The binder covers a stretch of β-strand at the C-terminal end of its target, together with the loops and strand surfaces around it. The target is LexA from Fructilactobacillus, the repressor and protease of the bacterial SOS response, and the binder is a 94-residue minibinder.

Target sequence: MMKQADYFGREIKRIREDKKFSVRQTALQAQMSNSYLSQIENGLVNIPKPITLEKLAHGLRVPKQTIFKLAGLTNTITDVTGTVHSTLIDVPIIGEIACGSPIIANENIDSYLPTRSESLPNGTNFYLKCRGASMEPKIPDGAYVLIHQQPAVENGQIAAVLLNDNETTLKRVQYQGDQVILVPDNPAPTYQPIILNQDNPGKIIGRAIQVQFNL

Starting binder sequence: SAADRFPRFGKLSPNATDEDKERWIRRMLGDPDGKNPDVRKLIKLLRKALKKARKKGTRLALQVVPLPDNRVRVYLFNPDSNEPVALAVVKLPD

This is the structural model for those sequences.
């Protein structure tokens, strides 16, 4: 099996030759030495770091994503305006949670949403799509809400709650003695608290930690 | 008035004006009166990003990421390409 660096180098050389560029011209355009470019093409060095891959794309006059793909760097965010560099991770969007199944099961996953890895706590994370206005203004109808899977939240935090009818809802949690009260953020009288008890059971399945929505 | 309630928002309409979006984001970040300088900076970035997106025919999305010390990082980005357009850090009100 060919090493990754050998494959990368061959593909770089192929692109350069298809463009009719010399090693010298490409190296000049990429702001790198002739010998370093030659070493890359011949698989004599490791695949370059992302900033060098950007220089190489410029030197070859191709989009940087072409070179990133060859280097195996799918879903990498290029640093924009110089201060934050993030990797994207596909996080599942959960539709309906089947009774008795794990939250992250194929039958429950509707799709995936690319998410910046810096925002993901260790453990299991998933998205819910907010339906309705009970959590406005912080969480609008149609927003994707990132949930960190955990069995409880602190007083005043927003939780994802699985109700007895297998409906998932987003509510702010208030504790009063042994009672758990699910409070809508929307103050309109049509949105009433839900009291969880023996007659109206429910299960906290996670804490809301991030909101994403289209403008 | 001390009895004031949060204004009711409907769904953020596909026809929402830029001013509607600005007002919604201020409320979301707890700064409806525009007193937070970090939010004012974010709103300036938002105005530029919305104008640019409209001129290019591209979409714009917002992502809010919690940080320590009651702060958030707000990304404005193209949801189709996932390319960031602007970034701001906002200290939330206590």
């Amino acid at each position: 099996m060919m090493k990754q660096a050998d494959y990368f180098g061959r593909e770089i050389k192929r692109i350069r030759e298809d463009k009719k560029f010399s090693v010298r011209q490409t190296a000049l355009q990429a702001q790198m030495s002739n010998s370093y470019l030659s070493q890359i093409e011949n698989g004599l060095v490791n695949i370059p770091k992302p900033i060098t891959l950007e220089k190489l794309a410029h030197g070859l006059r191709v989009p940087k994503q072409t070179i990133f793909k060859l280097a195996g760097l799918t879903n990498t965010i290029t640093d924009v305006t110089g201060t934050v560099h993030s990797t994207l991770i596909d996080v599942p969007i959960i539709g309906e949670i089947a009774c008795g199944s794990p939250i992250i099961a194929n039958e429950n996953i509707d799709s995936y949403l690319p998410t910046r890895s810096e925002s993901l706590p260790n453990g299991t994370n998933f998205y819910l799509k907010c339906r309705g206005a009970s959590m406005e203004p912080k969480i609008p109808d149609g927003a994707y809400v990132l949930i960190h899977q955990q069995p409880a939240v602190e007083n005043g935090q927003i939780a994802a709650v699985l109700l007895n009818d297998n409906e998932t809802t987003l509510k702010r949690v208030q504790y009063q003695g042994d009672q758990v009260i699910l409070v809508p953020d929307n103050p309109a009288p049509t949105y009433q608290p839900i009291i969880l008890n023996q007659d109206n059971p429910g299960k906290i399945i996670g804490r809301a930690i991030q909101v994403q929505f289209n403008l | 008035s001390a009895a004031d309630r949060f204004p009711r928002f409907g769904k953020l309409s596909p026809n929402a004006t830029d001013e509607d979006k600005e007002r919604w984001i201020r409320r979301m970040l707890g700064d409806p009166d525009g007193k937070n300088p970090d939010v004012r900076k974010l709103i300036k970035l938002l105005r530029k990003a919305l104008k640019k997106a409209r001129k290019k025919g591209t979409r714009l999305a917002l992502q809010v990421v919690p940080l320590p010390d009651n702060r958030v990082r707000v990304y404005l980005f193209n949801p189709d390409s996932n390319e960031p357009v602007a970034l701001a850090v906002v200290k939330l009100p206590d």

All structures and binding effects described here are computed predictions, not experimental observations.

In the starting design, binder L60, L62 and V64 form backbone hydrogen bonds with target L215, F213 and V211, pairing the binder's first strand with the end of the target chain. The binder's first helix lies against target P140, F213 and L215, while its other strands reach target I77, V80, L88 and R116. Each trial mutates the working design, meaning the best design so far, and is compared with it.

## Trial 1: F77→Y

The F77→Y variant should, by prediction, bind far less tightly than the working design. Binder F77, in the second strand, rests against target Q212. Tyrosine adds only a hydroxyl, yet the binder can no longer be placed reliably. The site may lack room or a hydrogen-bond partner for that group, and F77 stays.

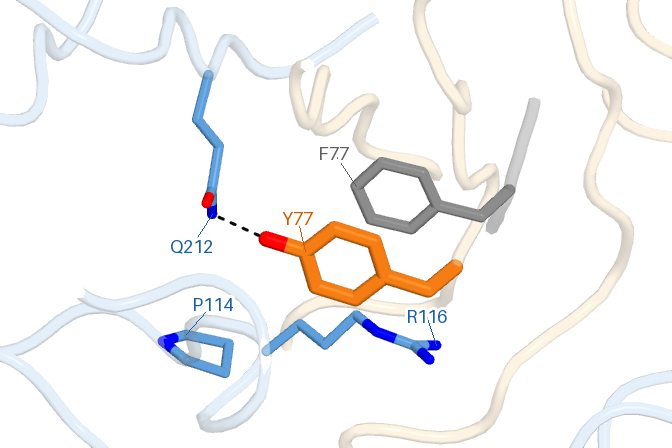
Binder F77→Y, with the old side chain in gray, the new one in orange and target P114, R116 and Q212 in blue. Each close-up shows one of several predicted models, with close polar atoms joined by dashes; the text counts only contacts that most of the models share.

## Trial 2: A61→W

Taken on its own, A61→W appears to disfavor binding in the model. Binder A61, in the first strand, only grazes target F213, N214 and L215. With tryptophan, the binding geometry becomes uncertain. Light contact need not mean spare room, and a bulky ring could crowd the paired strands. Alanine is retained.

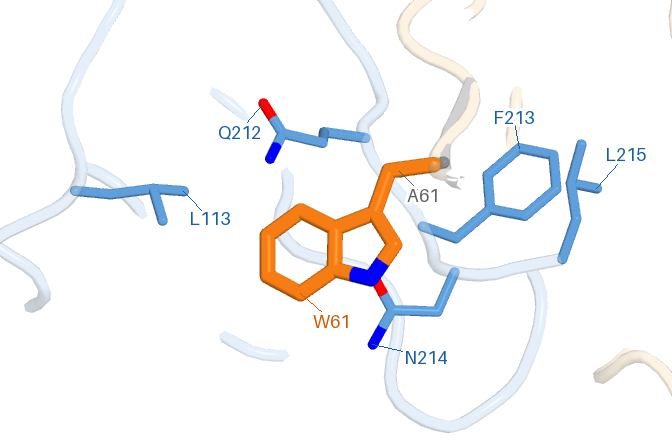
Binder A61→W, overlaid on the earlier pose, with target L113 and Q212 through L215.

## Trial 3: L62→R

One would expect the L62→R variant to bind much more weakly than the working design. Besides pairing its backbone with target F213, binder L62 nestles against the side chains of F213 and L215. The arginine variant has no dependable placement, plausibly because burying a charge among these nonpolar groups is costly. It is set aside.

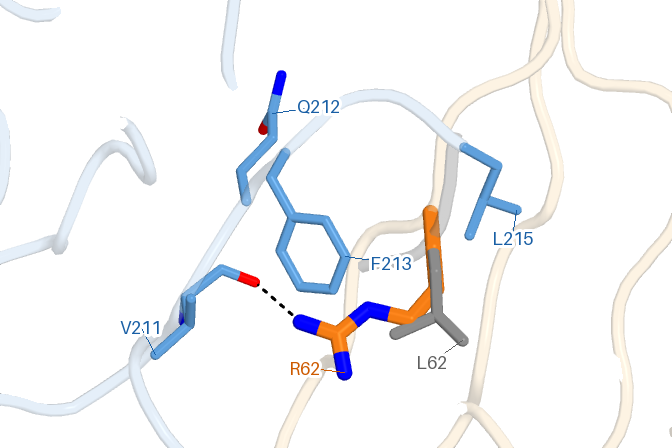
Binder L62→R with target V211, Q212, F213 and L215.

## Trial 4: K11→T

The K11→T variant is predicted to bind far less tightly than the working design. Binder K11 extends from a loop to lie against target D141, whereas threonine leaves the complex poorly defined. A long, positive side chain may suit this acidic neighbor, although no salt bridge is modelled. K11 remains.

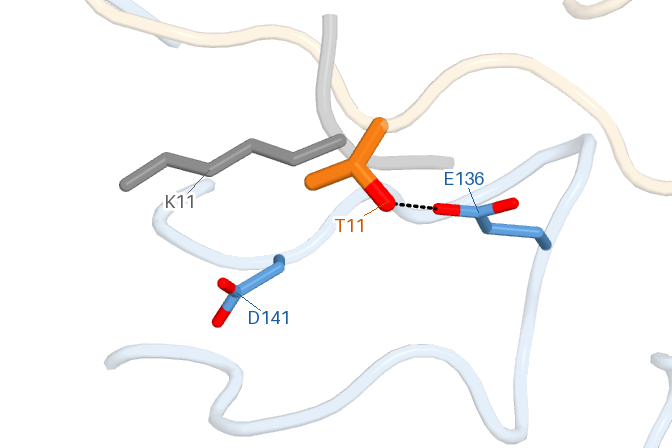
Binder K11→T with target E136 and D141.

## Trial 5: L60→F

By itself, L60→F appears to weaken predicted binding. Binder L60, in the loop before the first strand, meets target L215 through both backbone and side chain. Phenylalanine yields no trustworthy arrangement and is not kept. Since both residues are hydrophobic, the difference probably lies in size or shape.

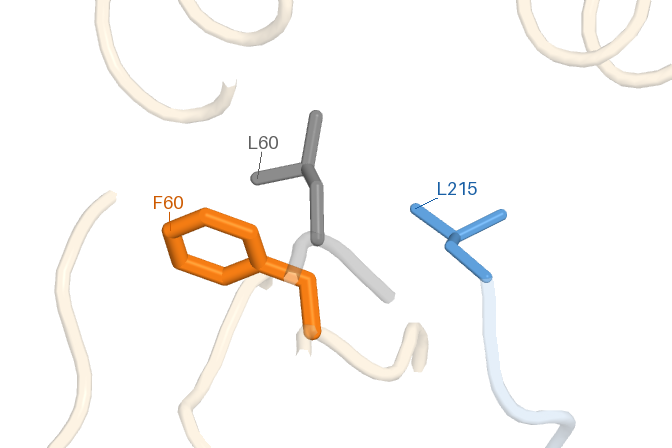
Binder L60→F with target L215.

## Trial 6: M28→L/F77→N/N82→F

One would expect M28→L/F77→N/N82→F to bind more weakly than the working design. Binder M28 contacts target F213, binder F77 contacts target Q212, and binder N82 touches target L88 and makes a backbone hydrogen bond with target R116. The variant's contacts are too uncertain to read. It changes branching, removes a ring and adds another elsewhere, so no single mutation can be blamed. None is carried forward.

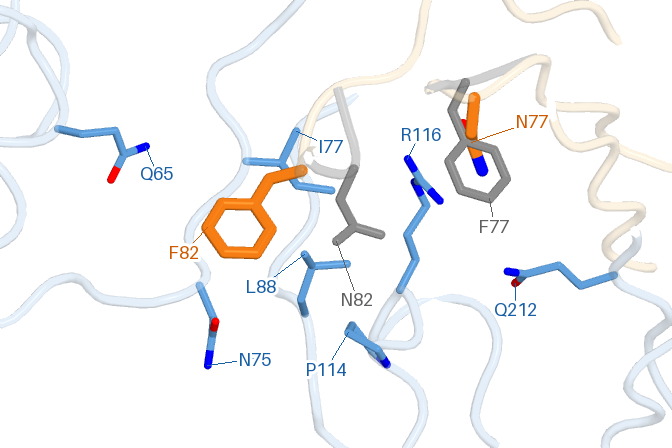
Binder N82→F and F77→N, overlaid on the earlier pose, with target residues including L88, R116 and Q212.

## Trial 7: K21→R

According to the model, the K21→R variant should bind far less tightly than the working design. Binder K21, in the first helix, leans on target L215, and with arginine no clear binding mode emerges. Charge is conserved, so lysine's slender hydrocarbon stem may simply fit better than a side chain with a broad tip. Lysine stays.

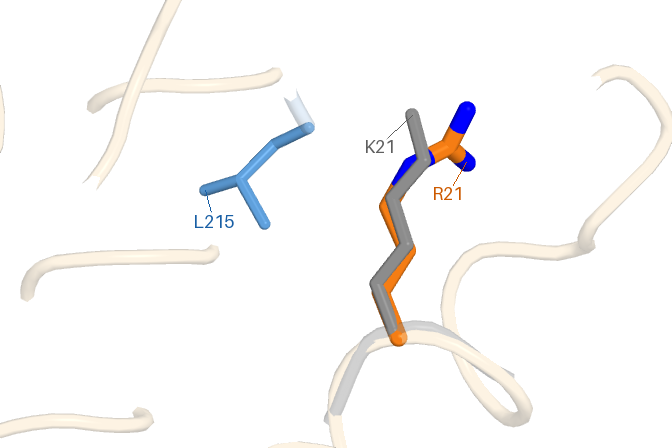
Binder K21→R, superimposed on the earlier pose, with target L215.

## Trial 8: L46→Y

Taken alone, L46→Y appears to disfavor predicted binding strongly. Binder L46, in the second helix, only brushes target L215, and the tyrosine variant cannot be positioned with confidence. So slight a contact does not explain the loss, though a larger, more polar residue might disturb the binder's own packing. The starting sequence remains the working design.

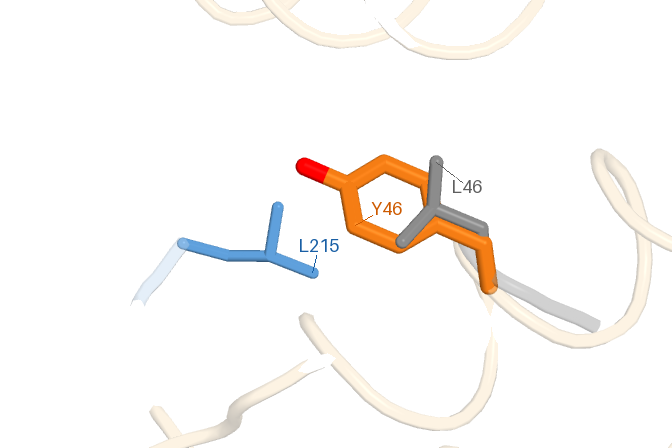
Binder L46→Y, laid over the earlier pose, with target L215.

## Trial 9: W24→Y/L62→Q/Q63→Y

The W24→Y/L62→Q/Q63→Y variant is expected to bind much more weakly than the working design. Binder W24 sits against target P140 and F213, binder L62 against target F213 and L215, and binder Q63 hydrogen-bonds to target R116 and Q212. No reliable complex is obtained after mutation. A polar residue at position 62 is a reasonable suspect, given trial 3, but the effects cannot be separated. The set is dropped.

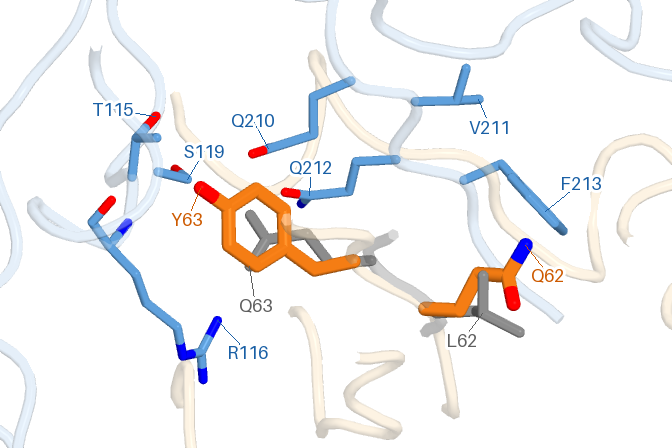
Binder Q63→Y and L62→Q, overlaid on the earlier pose, with target residues including R116, Q210, Q212 and F213.

## Trial 10: V65→T

The V65→T variant should, by prediction, bind far more tightly than the working design. Binder V65, in the first strand, merely touches target Q210, whereas threonine hydrogen-bonds to it. The binder also shifts: its Q63 gains a hydrogen bond to target Q210, its I25 reaches target F213, and its M28 reaches target K138.

Threonine keeps the β-branched shape that suits a strand while replacing a methyl with a hydroxyl. That likely makes it a better partner for the glutamine amide. V65→T enters the working design.

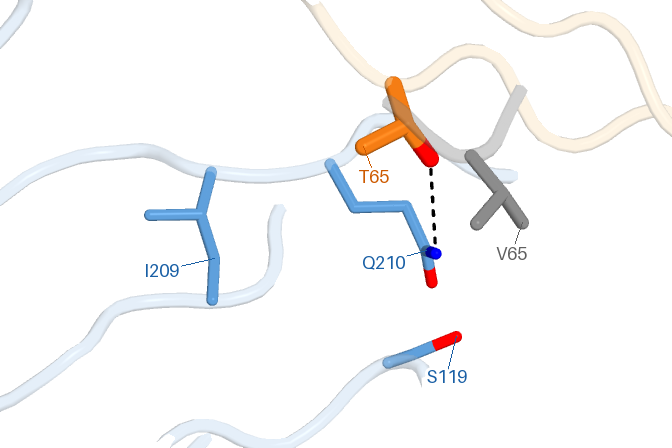
Binder V65→T with target S119, I209 and Q210.

## Trial 11: L62→M

On its own, L62→M appears to favor binding in the model. Methionine preserves the backbone hydrogen bond to target F213 and the side-chain contacts with F213 and L215, and binder V64 now meets F213 too. Unlike arginine or glutamine, methionine keeps this position nonpolar, and its unbranched chain may settle more easily than leucine. The working design now carries L62→M/V65→T.

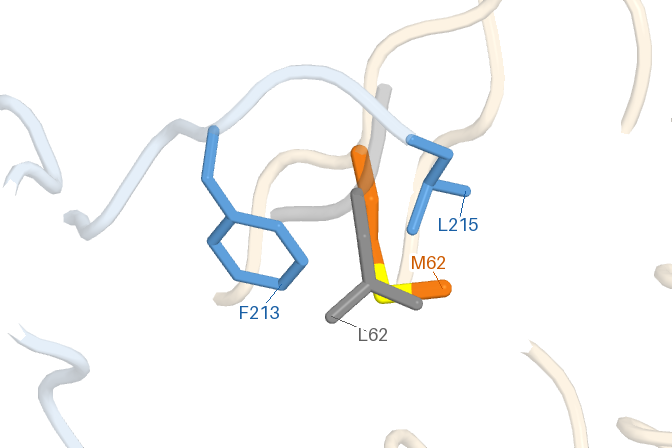
Binder L62→M with target F213 and L215.

## Trial 12: V89→I

One would expect the V89→I variant to bind about as tightly as the working design. Binder V89, in the third strand, skims target L73, while isoleucine skims target T76 and I77 in a shifted pose. Binder R8 gains contact with target A133, but binder F9 leaves target P137 and binder Y75 loses a hydrogen bond to target R116. These changes may roughly cancel, and the working design is unchanged.

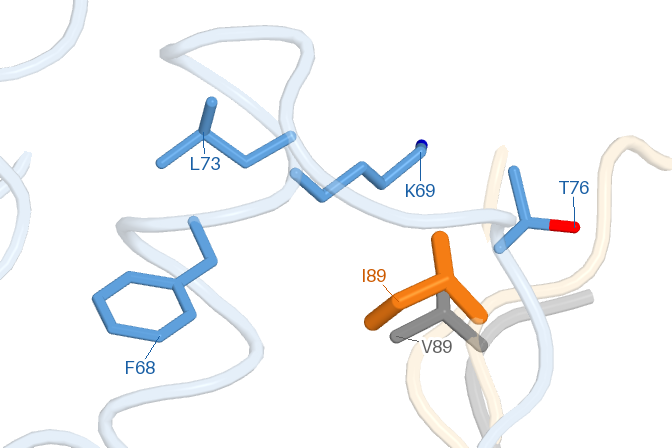
Binder V89→I with target F68, K69, L73 and T76.

## Trial 13: G10→K/K21→Y/L60→E

The G10→K/K21→Y/L60→E variant is predicted to bind far less tightly than the working design. Binder position 10 makes no lasting target contact with either residue. Binder Y21 and E60 still touch target L215, and the backbone hydrogen bond at position 60 survives. However, the pose moves, separating binder F9 from target E136 and P137, and binder L12 from target L215.

Glutamate may be a poor neighbor for that leucine, and tyrosine may be too broad at position 21, but neither effect is isolated here. The mutations are not kept.

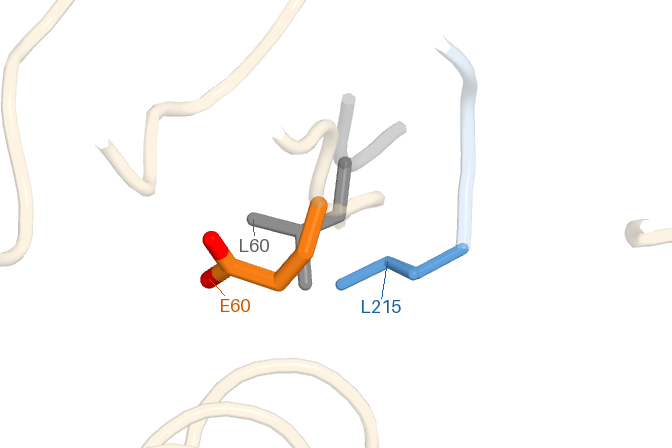
Binder L60→E with target L215.

## Trial 14: W24→Y/A88→L/V89→I

Taken together, W24→Y/A88→L/V89→I appears to favor predicted binding. At binder position 24, tyrosine retains the contact with target P140 and exchanges F213 for E136. In the third strand, binder A88 has no persistent partner, but leucine there reaches target I77. Binder I89 rests against target T74, replacing valine's faint contact with L73.

As the pose adjusts, binder L12 moves from target L215 to F213, and binder M28 gains target P137. Binder I25 loses target L215, and binder Y75 loses its hydrogen bond to target R116.

The new hydrophobic contact with I77 is an attractive explanation, since V89→I alone is about neutral, but the credit belongs to the combination. Notice also that W24→Y occurs in the unfavorable set of trial 9: a group's outcome is not a verdict on each member. All three mutations join the working design.

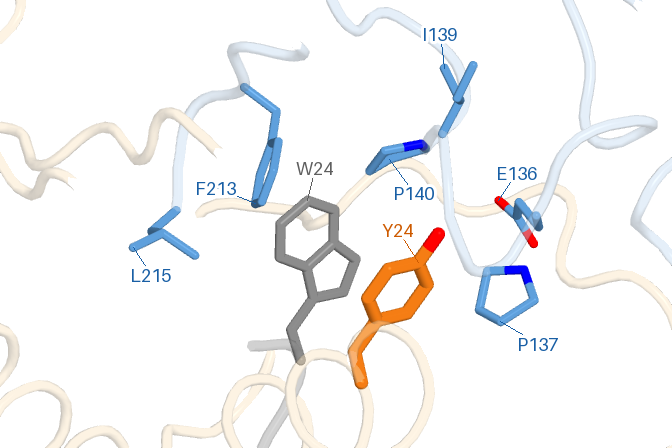
Binder W24→Y with target E136, P137, I139, P140, F213 and L215.

## Trial 15: G10→I/L45→A/L87→Y

One would expect G10→I/L45→A/L87→Y to bind roughly as tightly as the working design. Binder position 10 again has no stable partner. Shortening binder L45, in the second helix, removes its contact with target I77. Binder L87 makes a backbone hydrogen bond with target T78, whereas tyrosine only grazes target K69 and T74. Binder Q63 also loses its hydrogen bond to target Q210. These losses do not explain the even outcome, and the mutations are not adopted.

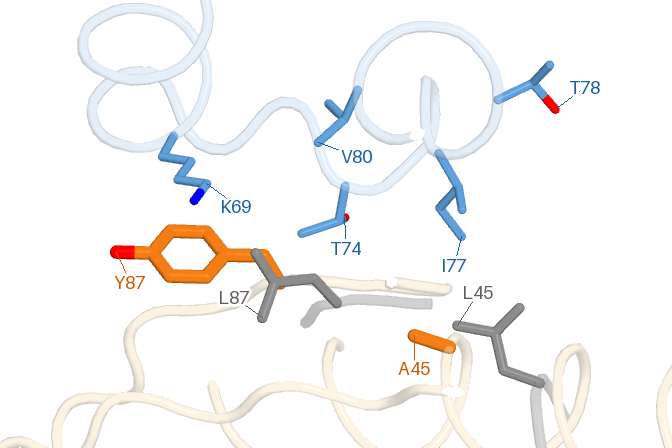
Binder L87→Y and L45→A with target K69, T74, I77, T78 and V80.

## What the target wants from a binder

The best design overall is that of trial 14, carrying W24→Y/L62→M/V65→T/A88→L/V89→I. Its interface is modelled with confidence, and it is predicted to bind far more tightly than the start.

Final binder sequence: SAADRFPRFGKLSPNATDEDKERYIRRMLGDPDGKNPDVRKLIKLLRKALKKARKKGTRLAMQVTPLPDNRVRVYLFNPDSNEPVALLIVKLPD

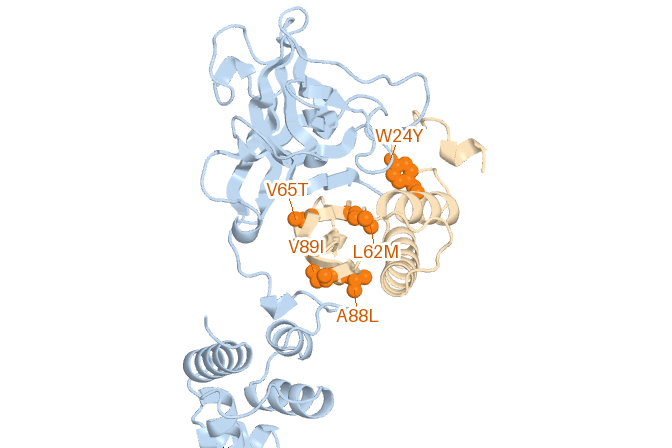
The whole final complex, with the target in pale blue, the binder in pale orange and side chains that differ from the start as orange spheres.

The predictions favor a binder that pairs its backbone with target V211, F213 and L215 and matches each side chain to its neighbors. That means leucine at binder position 60, a flexible nonpolar methionine at 62, and hydrogen-bonding residues facing target Q210 and Q212: glutamine at 63 and especially threonine at 65.

Around this strand, the favored design covers target F213 with binder L12, I25 and M28, and target E136 and P140 with binder Y24. Aliphatic side chains at binder positions 88 and 89 meet target I77 and T74, though they and Y24 are supported only as a group. The predictions also favor keeping binder K11, K21 and F77, where even conservative replacements such as K21→R and F77→Y are costly. They argue against added bulk at binder positions 46, 60 and 61, and against placing a charged group in the nonpolar site that binder position 62 occupies beside target F213 and L215.